Side-chain changes in a minibinder against a PTS EIIA domain

The target is a PTS EIIA type-1 domain-containing protein from Erysipelotrichales. Domains of this family relay a phosphoryl group during bacterial sugar uptake.

Target sequence: MFGLQKKKKCDIYSPVKGRKIDIYEVPDPVFSKKMMGEGVGLIFNDDILYSPVDGIVQLVAQTKHAIGFIACNDAEILLHIGLDTVSLAGEGFEVLVCEGDKVKHGTPIIKIDRALMETNNIDLTTPLVITNNDYSVTMENHSEVTTDSIIMTCHKK

The binder is a helical minibinder of 92 residues, starting from this sequence: SIIKEIMREVRLIAPKAVKESDDDEIIDEIEELFIETQEELIEIYLEIAAEEMGLSPEEIKELRKDLELEKMANMLLFNIIKNQQKSENRRR

Modelled complex:
């Protein structure tokens, strides 16, 4: 149950069915320069995103555009849905979980209104990053992903 | 818009300075300066919008709301970096 605290390694799954891109390709310097940490960008066409980890929902942004997780090895993971999406002030986001919830990878966490995003010219490229410094990250090579795909593995140093 | 681009540049500088700091008091000073700089940029741009671009009071109100959301986004990301760096500093 809470044996997650003993693990040094955690698999991070894709929160979407779609395509994984290198974090350097994310068109937002705060992510592409790794200011937020190691990670990937995700391109997807579905309307629901899923938990990337077995863990706990750490935070839900006030404007609902970002969700943070604590993984089984205490890694802190940030899912930032789209770029510049704070400008929607929460519109177009239906959060399906609460802070403190226990989740498994593949648990639905948020639904988006894609039509609204397009009307507002939102780039839905979605960074997924590990934000704590005590972890090293091994990237998986596959660019086409599903919610069953491991996309990164993080190791406590 | 030019103001959003300027705010994006500022949001890179402050977190970078935090990551380079091993002193929590310096990190707090960076945070205060970051907040103040963004507030000053917002006010300067709103003055330009009212005086040079001719925006109505209602248009200014909506623009302020949009810029305050940009500041909120910048602070979300900054606070994640700040908390991580303060945690790192305490572990030594």
């Amino acid at each position: 149950m809470f044996g997650l605290q003993k693990k040094k390694k955690c698999d991070i799954y894709s929160p979407v069915k779609g395509r994984k891109i290198d974090i350097y390709e994310v068109p937002d310097p705060v992510f592409s320069k790794k200011m937020m940490g190691e990670g990937v960008g995700l391109i997807f066409n579905d309307d629901i995103l899923y938990s990337p980890v077995d863990g706990i929902v750490q935070l839900v942004a006030q404007t609902k555009h970002a969700i943070g997780f604590i993984a089984c090895n205490d890694a802190e993971i940030l899912l930032h849905i789209g770029l510049d999406t704070v400008s929607l002030a929460g519109e177009g986001f239906e959060v399906l979980v609460c802070e403190g919830d226990k989740v498994k990878h593949g648990t639905p966490i948020i639904k988006i209104d894609r039509a609204l995003m397009e009307t507002n010219n939102i780039d839905l490229t979605t960074p997924l990053v590990i934000t704590n410094n005590d972890y090293s990250v091994t990237m998986e090579n596959h660019s086409e992903v599903t919610t069953d795909s491991i996309i990164m593995t993080c190791h406590k140093k | 818009s030019i103001i959003k681009e300027i705010m994006r540049e500022v949001r890179l500088i402050a977190p970078k300075a935090v990551k380079e700091s091993d002193d929590d008091e310096i990190i707090d000073e960076i945070e205060e300066l970051f907040i103040e700089t963004q507030e000053e940029l917002i006010e300067i741009y709103l003055e330009i919008a009212a005086e040079e671009m001719g925006l109505s009071p209602e248009e200014i109100k909506e623009l302020r709301k949009d810029l305050e959301l940009e500041k909120m986004a910048n602070m979300l990301l900054f606070n994640i970096i700040k908390n991580q760096q303060k945690s790192e500093n305490r572990r030594r």

The site on the target has a nonpolar stretch made of P29, V30, F31, M35, M36 and L78. It also includes polar residues such as Q62, H65, H80 and N132, and the acids D28, E76, D84 and D134. The binder meets it with its first and third helices.

All structures and binding outcomes here are computed, and none is measured. Each design is compared with the parent sequence, meaning the best one up to that point, and every change is in the binder.

Would M72Q be a step backward for this binder?

Prediction: Yes, binding worsens sharply. In the parent sequence, M72 on the third helix only grazes target Q62 and T63. Glutamine is similar in length but more polar, so nonpolar character may matter here. The design cannot be placed reliably on the target, however, and such light contacts do not explain so large a loss.

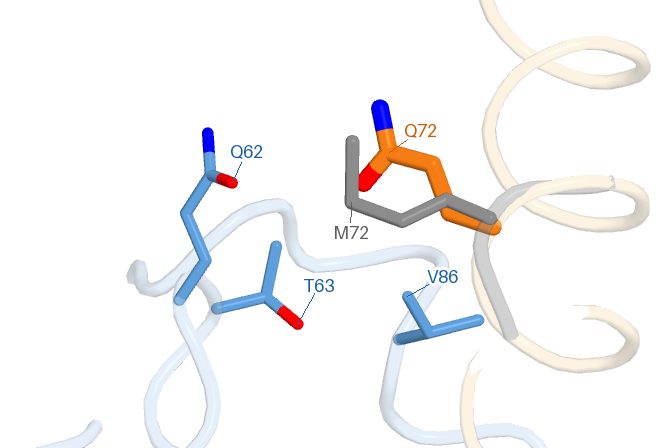
M72Q is overlaid on the parent's pose near target Q62, T63 and V86, with the old side chain gray, the new one orange and target residues blue. The close-ups each come from a single predicted structure, whose polar contacts are dashed; the description keeps to bonds found in a majority of the models.

How would you characterise the effect of L12V, K19W and L77I on binding?

Prediction: Unfavourable, as binding suffers. In the parent, L12 rests on target P29 and V30, K19 lies against target M35 and hydrogen-bonds to its backbone, and L77 covers target V30 and M36. Valine and isoleucine branch close to the backbone and may fit this surface less well than leucine, while tryptophan adds bulk. No dependable pose emerges, and the three effects cannot be separated.

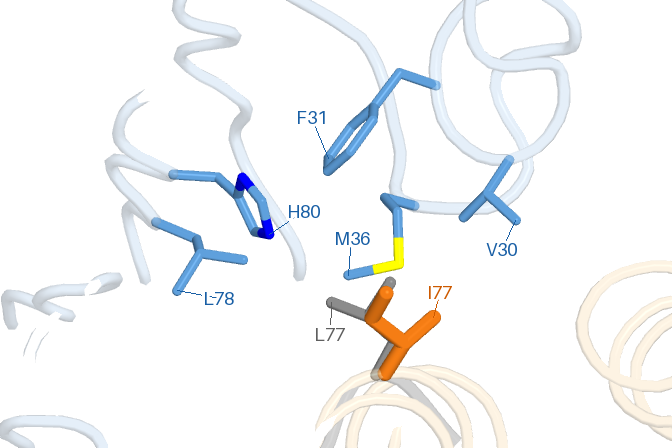
L77I is shown with target V30, F31, M36, L78 and H80.

Is a design with P15R, L76K and I81L something I'd regret ordering?

Prediction: Probably, since binding gets much worse. The parent's P15 brushes target M35, its L76 lightly meets target A61, H65 and A66, and its I81 sits on target M36. Two new positive charges near largely nonpolar surface could be costly, as could the altered shape at binder position 81. The new arrangement is too uncertain to say which.

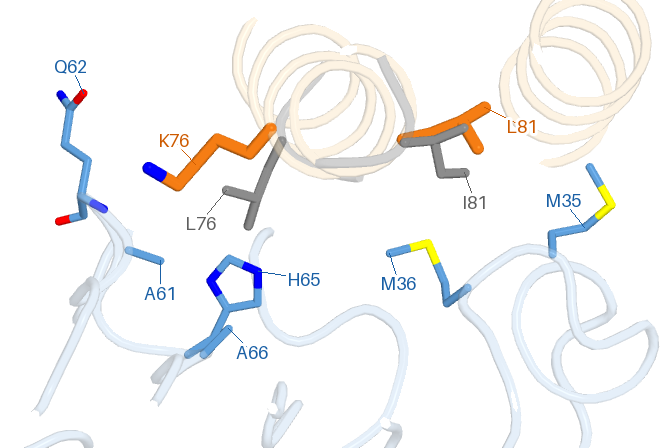
L76K and I81L are overlaid on the parent's pose near target M35, M36, A61, H65 and A66.

How does I81W alter the way the binder recognises the target?

Prediction: Recognition worsens. Binder I81, on the third helix, presses against target M36, and with tryptophan there the binder has no well-defined placement. Both side chains are hydrophobic, which suggests that the size or shape of the indole ring is the difficulty.

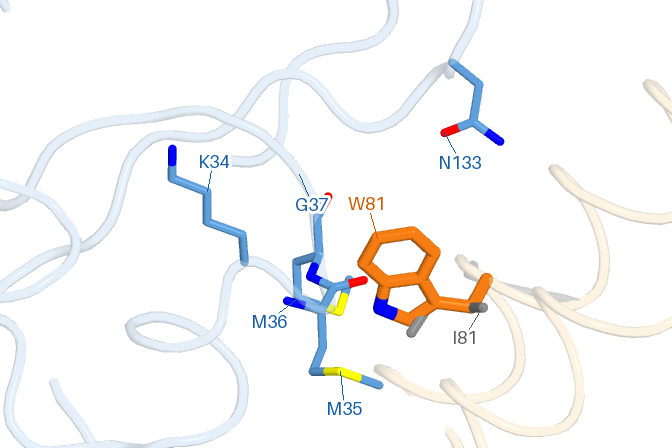
I81W is overlaid on the parent's pose near target M35, M36, G37 and N133.

Does the E88K design represent an improvement in binding?

Prediction: No, binding is about the same. Binder E88 lies near the like charge of target D134. Lysine removes that pairing but only skims target N133, and binder L69 loses its contact with target S87. The repulsion may cost little near the helix end, where water can screen it. The starting sequence remains the parent.

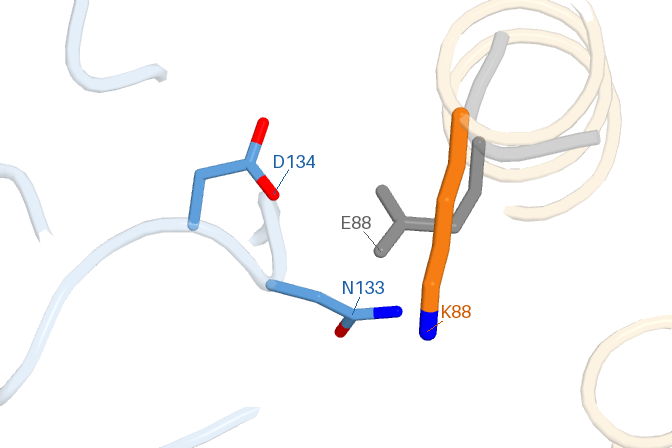
E88K is shown with target N133 and D134.

Would L77V, Q84Y and R91N together be a step backward?

Prediction: Yes, binding worsens greatly. In the parent, L77 contacts target V30 and M36, Q84 lies against target T131 and N132, and R91 forms a salt bridge with target D134. Valine has less reach, tyrosine needs more room and asparagine has no charge. Any of these could contribute, and there is no trustworthy pose to decide among them.

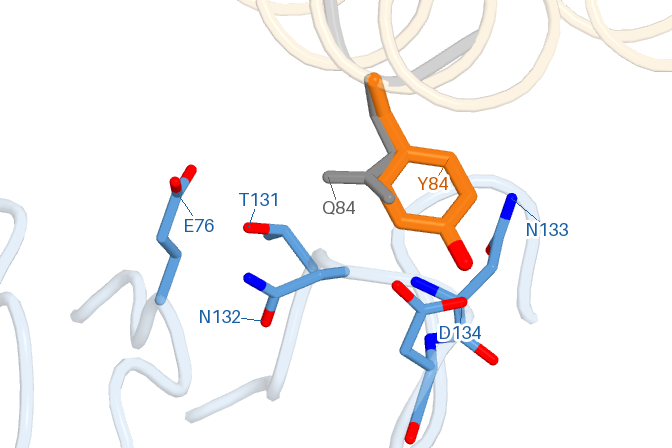
Q84Y is overlaid on the parent's pose near target E76, T131, N132, N133 and D134.

What is the effect of I81K with R91D on binding?

Prediction: Strongly unfavourable, with binding much reduced. Lysine brings a charge to where binder I81 meets the nonpolar target M36. Aspartate replaces the arginine that pairs with target D134, potentially turning attraction into repulsion. Both explanations are inferred from the parent, because this design's position on the target is unresolved.

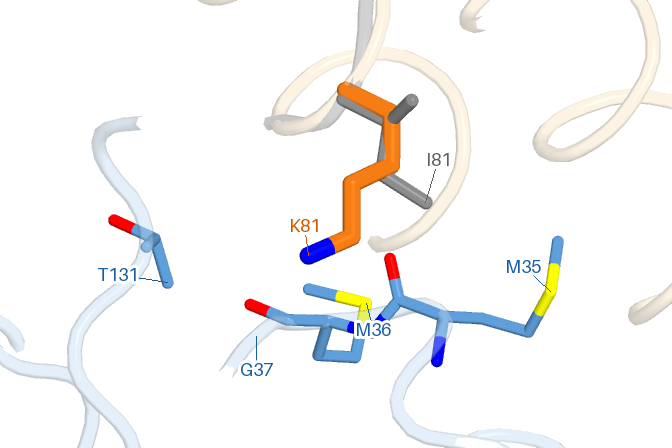
I81K is overlaid on the parent's pose near target M35, M36, G37 and T131.

Would I regret ordering L12W, A73I and I80S together?

Prediction: Probably, because binding falls steeply. The parent's I80 nestles among target M36, L78 and T131, a space that a small polar serine is unlikely to fill. The other changes add bulk where binder L12 meets target P29 and V30 and where binder A73 meets target V86. No convincing complex results, and no single change can be blamed.

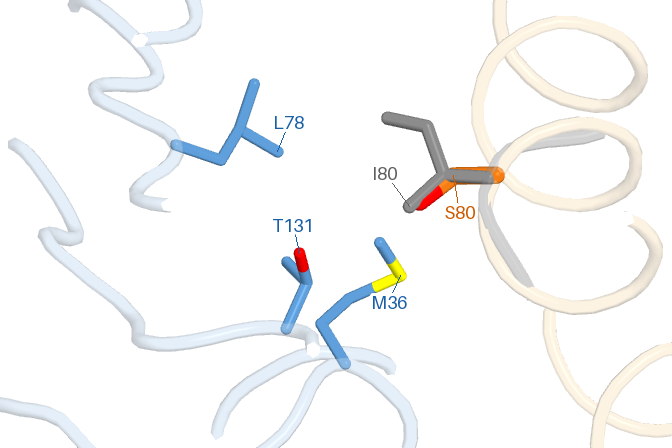
I80S is overlaid on the parent's pose near target M36, L78 and T131.

How do R8K and K19E alter recognition of the target?

Prediction: Recognition becomes far worse. On the parent's first helix, R8 makes a salt bridge with target D84 and K19 hydrogen-bonds to the backbone of target M35. Lysine keeps arginine's charge but offers less reach and fewer hydrogen bonds. Glutamate cannot donate the backbone bond and brings negative charge toward an acidic site. Either could matter, though the new contacts cannot be read reliably.

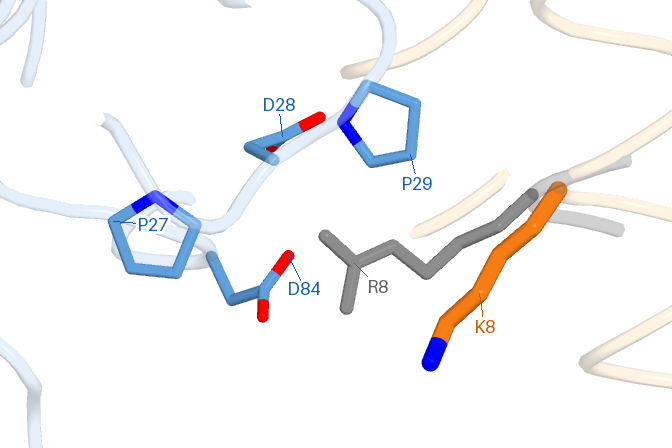
R8K is overlaid on the parent's pose near target P27, D28, P29 and D84.

Does the design with L12E, K19R and L76M represent an improvement?

Prediction: No, a regression. Glutamate puts a charge where binder L12 covers target P29 and V30, a plausible penalty. Arginine near target M35 and methionine near target A61, H65 and A66 are chemically milder changes, but neither is tested alone and the pose is uncertain. The parent is still the starting sequence.

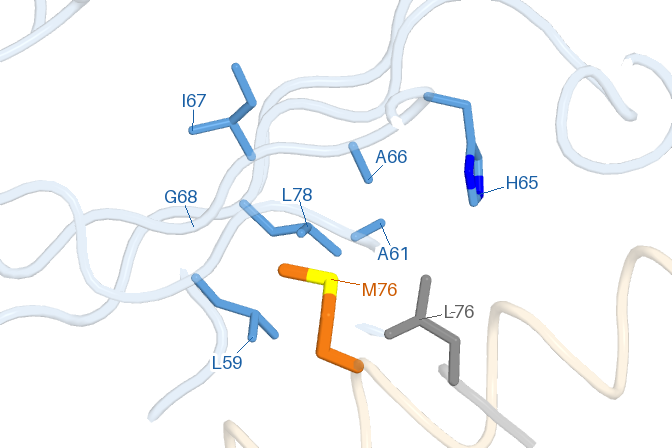
L76M is shown with target L59, A61, H65, A66 and L78.

Would A73D be a step backward for this binder?

Prediction: No, it is a large step forward. Binder A73, on the third helix, touches only target V86. Aspartate keeps that contact, lies against target H65 and hydrogen-bonds to both target H65 and H80. Binder L69 also gains contact with target V86. A carboxylate can accept hydrogen bonds from two histidines at once, which probably repays the cost of drawing a charge out of water. A73D is carried forward in the parent sequence.

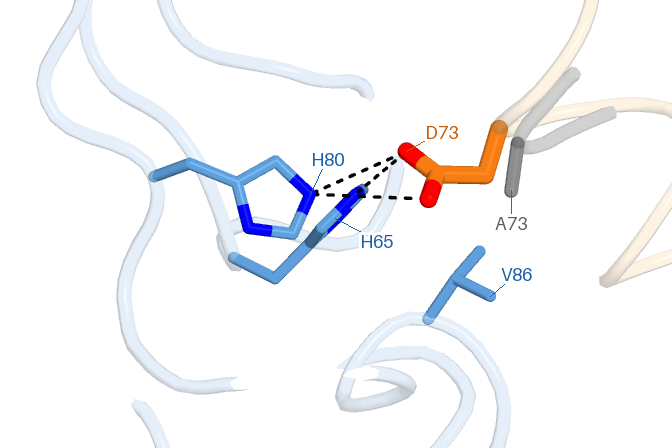
A73D is shown with target H65, H80 and V86.

How would you characterise the effect of L77V with Q84L?

Prediction: Very unfavourable, as binding suffers heavily. In the new parent, L77 spans target V30, F31 and M36, whereas valine reaches only M36. Binder L84 keeps glutamine's contact with target N132 and adds target T131. The whole binder shifts, and its K19 loses packing against target M35 while its L69 leaves target V86 and S87. The shorter valine may undermine the central packing, although Q84L could share responsibility. Neither change is kept.

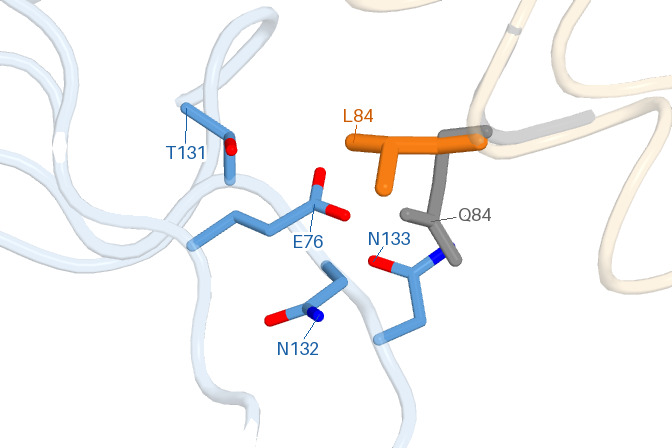
Q84L is shown with target E76, T131, N132 and N133.

Is the combination of K19N, D66K and S87R something I'd regret ordering?

Prediction: No, it improves binding. Binder S87 has no stable partner, but arginine there reaches target E76 to form a salt bridge. Binder N19 gives up lysine's backbone hydrogen bond and only brushes target M35, and binder K66 loses aspartate's faint contact with target S87. Elsewhere, binder L12 gains target M35, while the bridge from binder R8 to target D84 and a hydrogen bond from binder E88 to target N133 disappear. The new charge pair may outweigh these losses, but its effect is not isolated. All three changes enter the parent sequence.

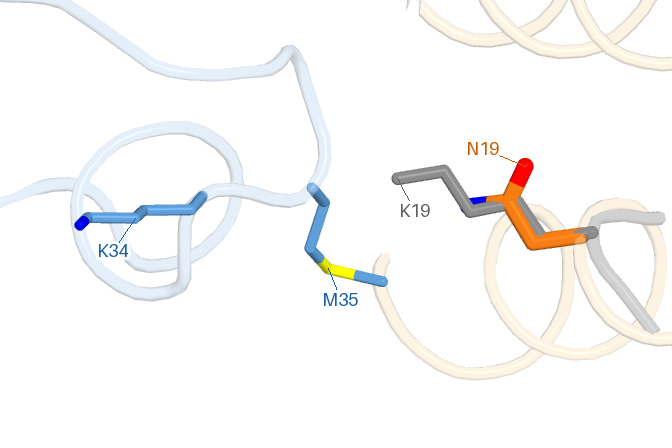
K19N is shown with target K34 and M35.

How do R11L, T37L and L76F alter the way the binder recognises the target?

Prediction: Recognition worsens. Binder L11 still touches target V30 but lacks arginine's salt bridge to target D28, and binder R8 picks up both partners. Binder position 37, on the second helix, makes no lasting target contact either way. Binder F76 settles against target L59, A61, A66 and L78, where leucine makes only light contact. Binder Q84 trades packing with target N132 for a hydrogen bond to target E76, and binder L69 loses target V86. These mixed gains and losses do not clearly explain the decline, and the parent stays as it is.

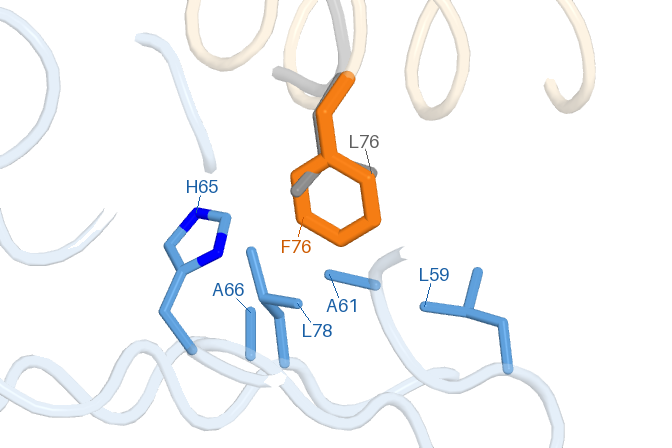
L76F is shown with target L59, A61, H65, A66 and L78.

Does the design with P15I and K66D represent an improvement in binding?

Prediction: Yes, an improvement. Binder P15 scarcely reaches target M35, whereas isoleucine rests on both target V30 and M35. Replacing proline may also steady the first helix, along which R8 regains its bridge to target D84, K16 meets target M35 and N19 hydrogen-bonds to that methionine's backbone. K66D restores the starting aspartate and its light touch on target S87. The contacts point toward P15I, but the two changes come together and both are kept.

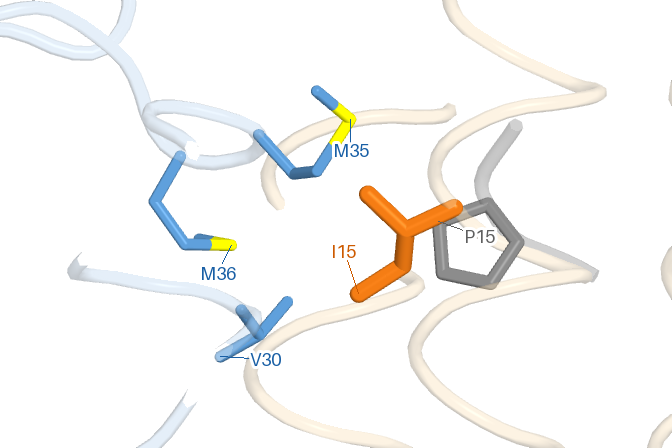
P15I is shown with target V30, M35 and M36.

This design has the best predicted binding overall, far ahead of the start, and its interface is modelled with confidence. It differs from the start by P15I, K19N, A73D and S87R.

Final sequence: SIIKEIMREVRLIAIKAVNESDDDEIIDEIEELFIETQEELIEIYLEIAAEEMGLSPEEIKELRKDLELEKMDNMLLFNIIKNQQKRENRRR

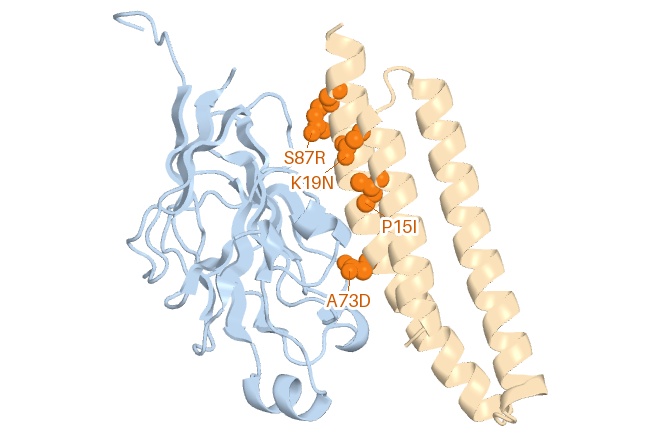
The final complex is shown with the target pale blue, the binder pale orange and the side chains that differ from the start as orange spheres.

Against this target, the predictions most clearly favour aspartate at binder position 73, paired with target H65 and H80. They also favour an aliphatic binder face, with L12 and I15 over target V30 and M35, L77, I80 and I81 around target M36, and L69 beside target V86. Around that face, the preferred design sets binder arginines 8, 11, 87 and 91 against target D84, D28, E76 and D134 respectively, and keeps a hydrogen-bond donor at binder position 19 for the backbone of target M35. Support for most of these comes from modelled contacts and grouped changes, so it is less certain.

Single changes argue against glutamine at binder position 72 and tryptophan at 81, while reversing the charge at 88 makes little predicted difference. More tentatively, the predictions favour keeping charge away from binder positions 12, 15, 76 and 81, avoiding shorter side chains at 77 and 80, and preserving the arginines that face the target's acids.